The starting design was a 92-residue minibinder that set its first helix and two of its strands against a hydroxymyristoyl-ACP dehydratase from Bacteroidota. All structures and binding effects here are model predictions, and experiments might show something different.

The target: MKIRENFLLSGESLYRFLPHRPPVFLVDRYYGRDQEASYTGYIPETGSLFCPDDVFLEEGLIEHMAQSVALAAGVENVERGNGIVPGYIGSVSSLTIHGIIGAGDSLYTAISEIHKFPSFSVILAKTFIRGIMIAQGELMVVRFNEAGA

The starting binder: MVIFKGPNAVKEGQEYLKQAFKFIRELKRKFKLKAADIAVPALFKPDGDVIITLYLQLPKETLKKLAKELRKKDEPTAQIMAEEIEEAVKKM

A model of the two together, with the target as the first chain:
């Protein structure tokens, strides 16, 4: 898979697009979107809540994927002049992890919306490290309130 | 769900999550659960409030076993998680 090298948004500039804040803020870059997907990034930090032994927990990966969905949706909402709609994981229908994710690994995540329903979406998430897919899953992400939809 | 408010909300939420992750790993190992059968989504808000939920996608009988296992632990986080599971079972 071709990995985008340049990001459009990073760090605290992401705050305007989603309500999540440290210590559970598991996206640090937005690379943009195309017709296939939206693309995000994250580097797990040593000793953090989701990396207690320098191994990034599967709970962290699920949260990163969910926040990637929120980030992608938030960017689209702001582009349309709408408010941010918070959400959470409603279900995960599958999740495959092919290897160990360590602190310092640079995660690159592709988010594709398979289905959109009024209060939730079904999302395909694929996470790569240095161009190699290390995880994929299908997520049902629930939105609390959708303003302007 | 569990809500933490006030000046210690972030610290209390972090401690809760750390314990919840420990217990979820133990439950997943003991009952051979898949990664997403149980999860603990968390929102640390800009105003300092913390919302932590318990995501459950398991049959009623499995949920009863999980709650029973958590009740064996003399730890507040485990008791709260067990209560949330028991309340979910009642609605099934």
């Amino acid at each position: 898979m071709k990995i985008r090298e340049n990001f459009l948004l990073s760090g605290e500039s992401l705050y305007r697009f989603l309500p999540h804040r440290p210590p559970v803020f598991l996206v640090d870059r937005y690379y943009g979107r195309d017709q296939e997907a939206s693309y995000t990034g994250y580097i797990p930090e040593t000793g953090s809540l989701f990396c207690p032994d320098d191994v990034f927990l599967e709970e962290g990966l699920i949260e990163h994927m969910a926040q990637s969905v929120a980030l992608a949706a938030g960017v689209e909402n702001v582009e349309r002049g709408n408010g941010i709609v918070p959400g959470y994981i409603g279900s995960v229908s599958s999740l495959t992890i092919h290897g160990i994710i360590g602190a310092g690994d640079s995660l690159y995540t592709a988010i594709s919306e398979i289905h959109k329903f009024p209060s939730f979406s079904v999302i395909l998430a694929k996470t790569f490290i240095r161009g190699i897919m290390i995880a994929q899953g299908e997520l049902m992400v629930v939105r609390f309130n959708e303003a302007g939809a | 769900m569990v809500i933490f408010k006030g000046p210690n909300a972030v610290k209390e939420g972090q401690e809760y999550l750390k314990q919840a992750f420990k217990f979820i790993r133990e439950l997943k190992r003991k009952f051979k659960l898949k990664a997403a059968d149980i999860a603990v989504p968390a929102l640390f808000k800009p105003d300092g409030d913390v919302i932590i939920t318990l995501y459950l996608q398991l049959p009623k009988e499995t949920l009863k076993k999980l709650a029973k296992e958590l009740r064996k632990k003399d730890e507040p986080t485990a008791q709260i998680m067990a209560e949330e599971i028991e309340e979910a079972v009642k609605k099934m």

Along the binder's first helix, L17, K18 and F21 gathered around target L49, while K28 formed salt bridges with target E58 and E59. The second strand followed the target loop from P19 to V24, and Y55 on the third strand met target S91 and V92. Each step edited the best design so far, called the reference, and was compared with it.

The first step was Q57W, at a binder loop glutamine that only grazed target S91 and V92. The prediction: essentially no change in binding. The tryptophan lay across target I89 through V92 and hydrogen-bonded to the backbone of G90, but binder Y55 traded its hold on S91 and V92 for a contact with I89. The gains and losses may have cancelled, and the edit was dropped.

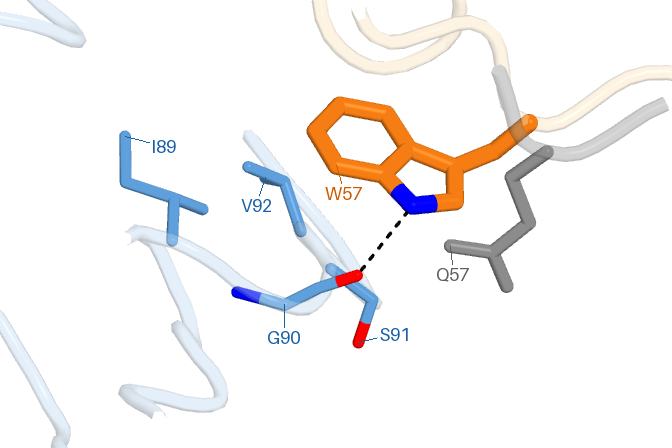
Q57W beside target I89, G90, S91 and V92, with the old side chain in gray, the new one in orange and target residues in blue. Each close-up shows one of several predicted models, with close polar atoms joined by dashes; a bond that most other predictions lack is treated as absent in the text.

Next came A35K, at a binder loop alanine resting on target E58. Against the reference, predicted binding was far worse. A lysine near a glutamate might suggest a salt bridge, but the variant could not be placed reliably on the target. Perhaps the loop had no room for a long, charged side chain.

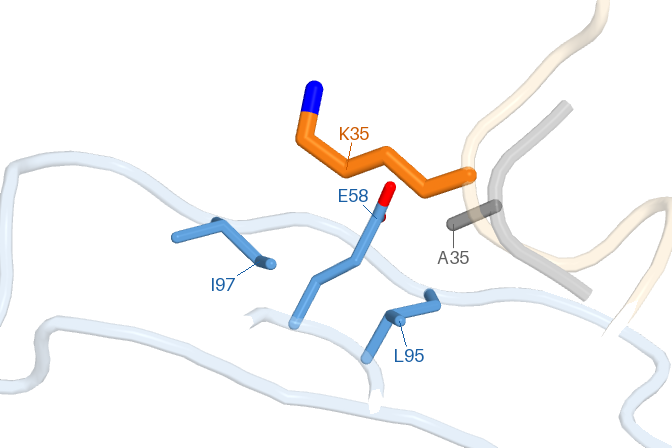
A35K with target E58, L95 and I97.

K18I replaced the binder helix lysine that leaned on target L49. With this edit introduced, binding was expected to weaken. The isoleucine still touched L49, so the contacts did not explain the loss. One possibility is that a side chain branched close to the backbone suited this helical site less well than flexible lysine.

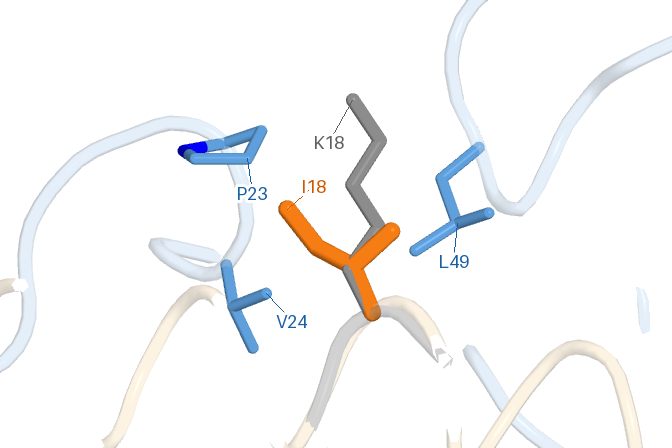
K18I near target P23, V24 and L49, with the old binder laid onto the new pose.

K18F swapped the same lysine, beside target L49, for an aromatic ring. As far as predicted binding went, the edit was strongly detrimental. No dependable bound arrangement emerged. With isoleucine also faring poorly, a neighboring leucine seemed too little reason to make this position hydrophobic.

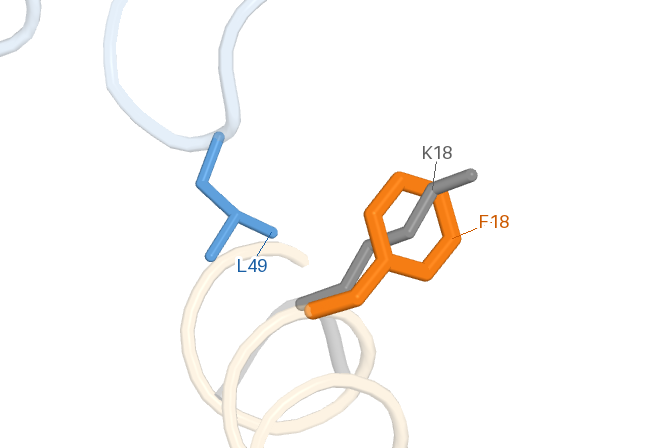
K18F beside target L49.

Y55F removed the hydroxyl from the binder tyrosine that touched target S91 and hydrogen-bonded to the backbone of V92. The variant's modelled engagement with the target intensified greatly. The phenylalanine lay along target I89, G90, S91 and V92, and binder Q57 settled against S91 and V92. Giving up the hydrogen bond may have freed the ring to cover more of the strand in this version of the interface. This became the reference.

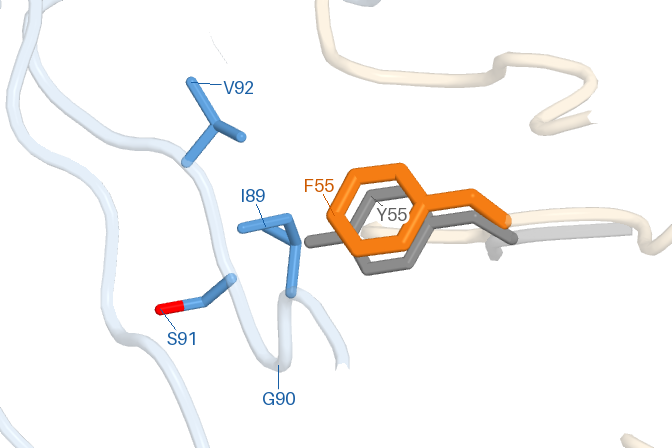
Y55F against target I89, G90, S91 and V92.

K18F was then tried with F55 in place, again replacing the lysine on target L49. The complex was predicted to be far looser than with the reference. Once more the binder found no convincing placement, suggesting that the change on the third strand had not relieved the problem on the helix.

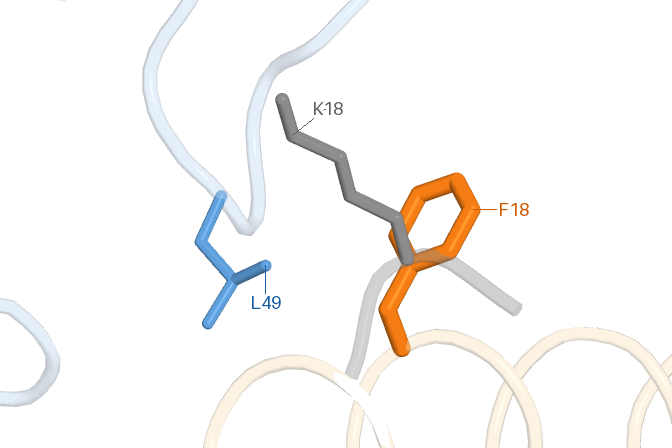
K18F in the F55 binder, next to target L49.

The following step paired Q14T with F44W. Binder Q14 touched target P23, while F44 rested on P23 and V24 and shared a backbone-to-backbone hydrogen bond with target R21. The predicted result: a far worse binder. There was no trustworthy structure to inspect. Tryptophan may have crowded the target loop, or threonine may have unsettled the binder helix, but neither edit could be blamed alone.

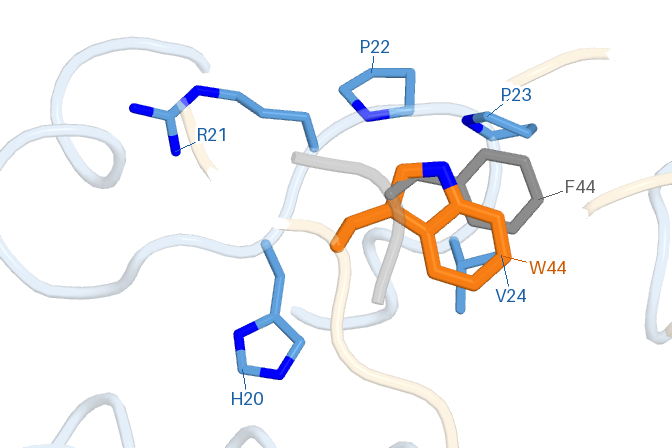
F44W with target H20, R21, P22, P23 and V24.

A39F enlarged an alanine on the binder's second strand that had no consistent contact with the target. Compared with the reference, computed binding was about equivalent. The ring reached target I62, I89 and V92, but binder F55 lost V92 and binder F21 lost target E59. New packing apparently displaced old packing, and the reference stayed as it was.

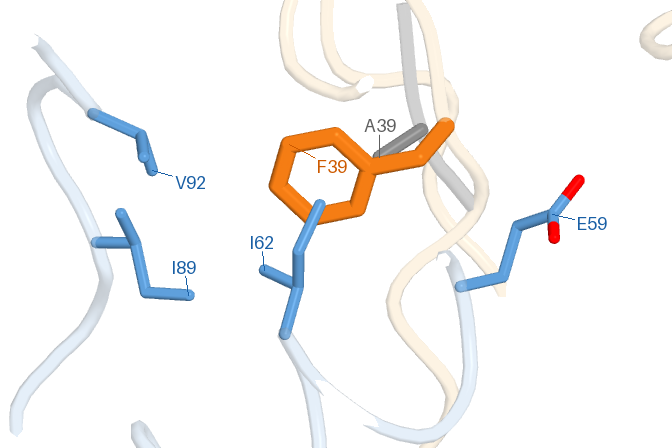
A39F among target E59, I62, I89 and V92.

A36V added two methyl groups to a binder loop alanine sitting against target V92. With valine there, binding was expected to weaken sharply. It kept V92 and reached target L95, while binder L17 came away from target L49. The extra bulk may have shifted how the binder sat, although these small contact changes hardly explained so large a loss.

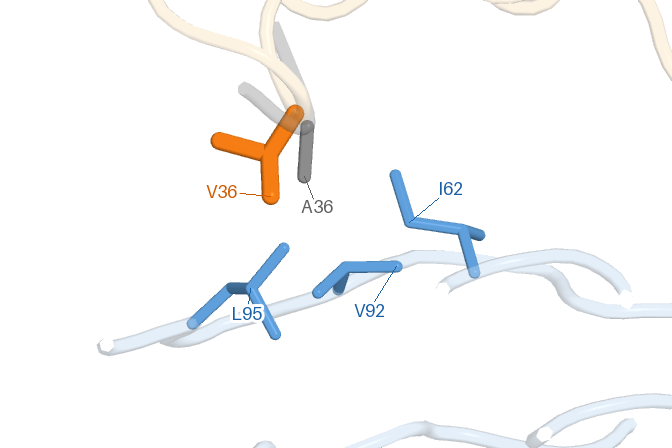
A36V near target I62, V92 and L95.

I24L and A42I came together. Binder I24, on the helix, only brushed target E59, and A42, on the second strand, touched target V24. For predicted binding, the pair was highly detrimental. Both new residues kept those contacts, and binder V10 gained target P23, but the strand's grip loosened: binder L43 lost target H20, P46 lost target R21, and F44 lost its backbone hydrogen bond to R21. A larger residue at 42 could have wedged the strand away from the loop, though I24L may also have contributed.

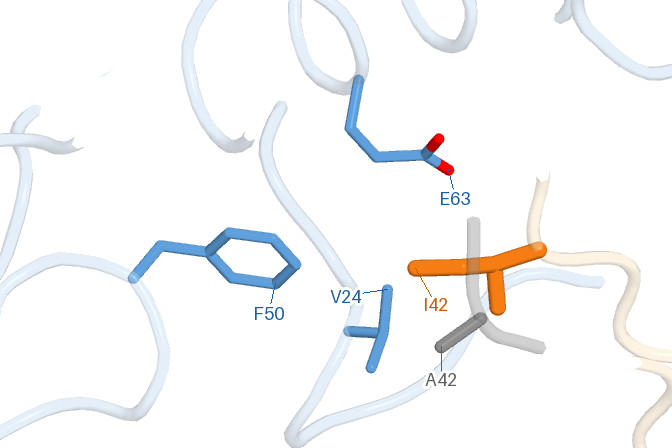
A42I with target V24, F50 and E63.

P41L replaced a proline on the binder's second strand that scarcely reached target E63. In the model, this variant's engagement with the target intensified. The leucine nestled against target I62, E63, A66 and I89. Binder R25 took over from K28 in the salt bridge to target E59, and binder V10 and A35 gained target P23 and L95, respectively, while A42 slipped off target V24 and F55 off V92. Leucine probably filled a largely nonpolar patch beyond proline's reach, and its backbone may also have suited a strand better. The edit was carried forward alongside F55.

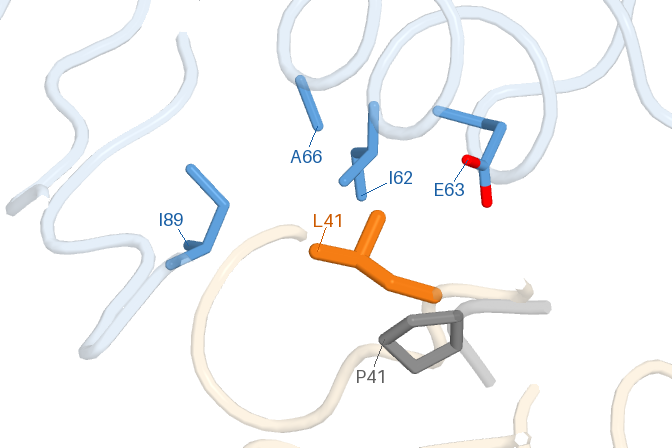
P41L among target I62, E63, A66 and I89.

The next step combined A42R and F44Y. By now the backbone of binder A42 hydrogen-bonded to target E63, and F44 still held target R21, P23 and V24. The complex bearing both edits was predicted to be far looser, and its geometry was too uncertain to read. A long arginine or an added hydroxyl could each have disturbed the close fit of strand against loop.

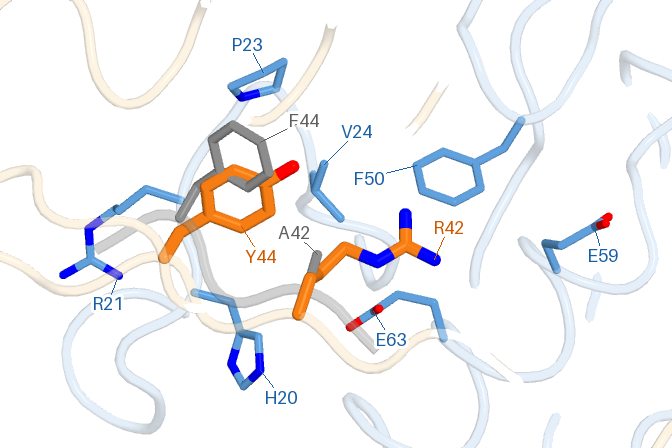
F44Y and A42R laid onto the earlier design's pose, with target H20, R21, P23, V24, F50, E59 and E63.

Q14E put a negative charge at the binder helix position touching target P23. The computed outcome: no real change in binding. Glutamate kept the contact, which suggested that it relied on the shape the two residues share more than on charge. The reference retained glutamine.

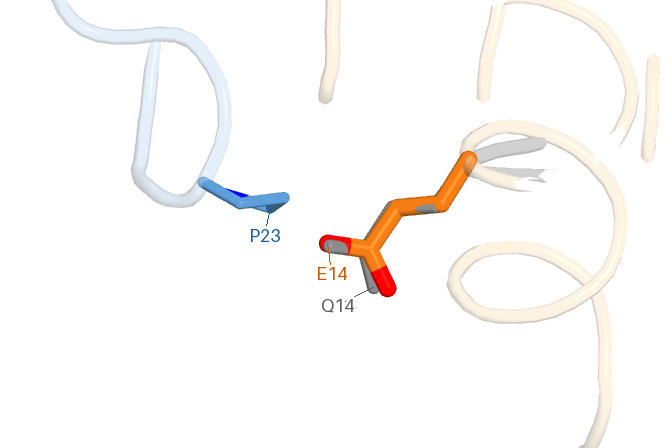
Q14E beside target P23.

A39F was then paired with F55Y. In the current reference, binder A39 touched target I62, and F55 lay on target I89, G90 and S91. Against that reference, predicted binding was better. F39 covered I62 and V92, while Y55 rested on I89 and hydrogen-bonded to its backbone. Binder Q57 gained a contact with target S91 and a hydrogen bond to the backbone of V92, and binder A36 reached target L95.

Earlier, A39F alone had been neutral and tyrosine had fared far worse than phenylalanine at 55. With L41 present and F39 covering target V92, the tyrosine may have found a better position than it had at the start. The step did not separate the two edits, and both entered the reference.

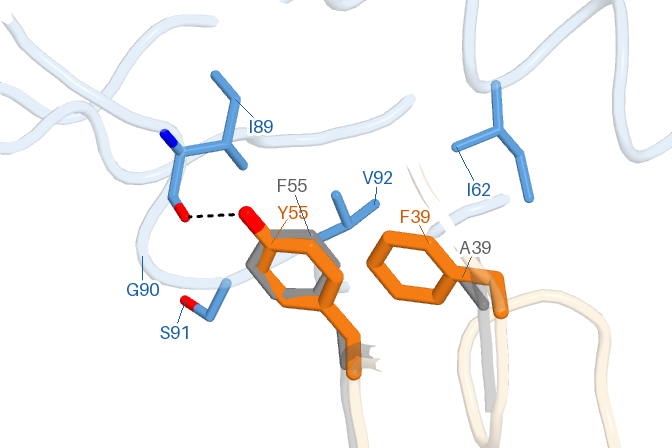
F55Y and A39F with target I62, I89, G90, S91 and V92.

R25K changed the binder helix arginine that formed a salt bridge with target E59. With lysine introduced, binding was expected to stay about the same. K25 made no lasting target contact, but binder K28 picked up E59 and F21 gained target L57. The nearby lysine seemed to compensate, and the edit was not kept.

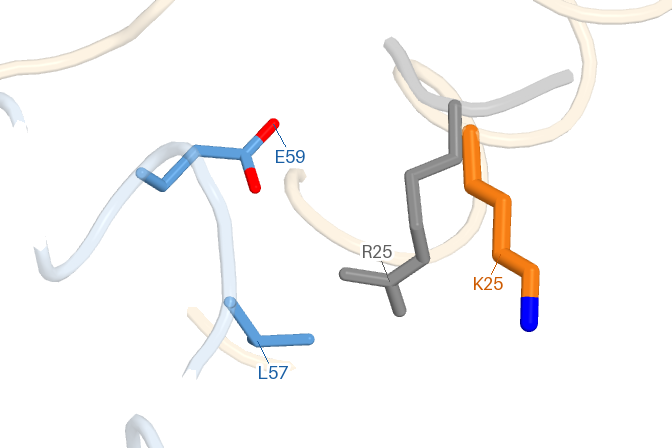
R25K near target L57 and E59.

The best design overall came from the step pairing A39F with F55Y, and it was predicted to bind far better than the start, with a confidently modelled interface. Because position 55 had returned to tyrosine, it differed from the starting binder only by A39F and P41L.

Its sequence: MVIFKGPNAVKEGQEYLKQAFKFIRELKRKFKLKAADIFVLALFKPDGDVIITLYLQLPKETLKKLAKELRKKDEPTAQIMAEEIEEAVKKM

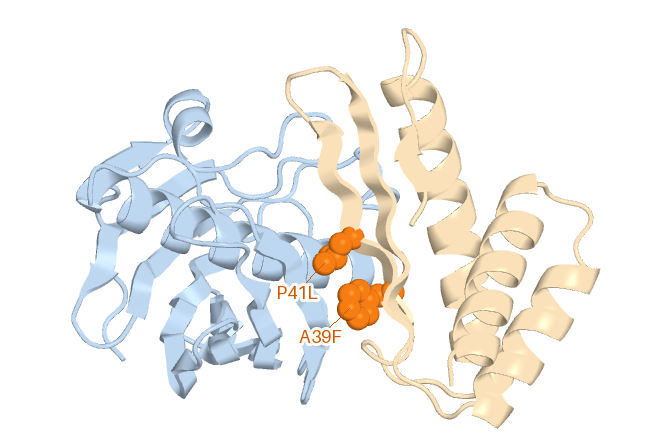
The whole final complex, with the target in pale blue, the binder in pale orange and the side chains changed by A39F and P41L as orange spheres.

For this target, the predictions favor a binder that covers the nonpolar surface around target I62, A66, I89 and V92, with leucine at binder position 41 and aromatic rings at 39 and 55. Those rings are best chosen together: phenylalanine was preferred at 55 beside A39 and P41, while the best design paired F39 with a tyrosine bonded to the target backbone. On the helix, the favored arrangement keeps binder L17, K18 and F21 around target L49, with positive side chains at 25 and 28 facing target E59 and E58. Position 25 tolerates arginine or lysine, and position 14 glutamine or glutamate.

The predictions argue against isoleucine or phenylalanine at binder position 18, and against lysine at 35 or valine at 36, where small alanines did much better. They also favor leaving binder A42 small and F44 as it is, preserving the backbone hydrogen bond to target R21, although that evidence comes only from paired edits. Throughout, added bulk is best avoided where its new contacts merely displace those the binder already makes.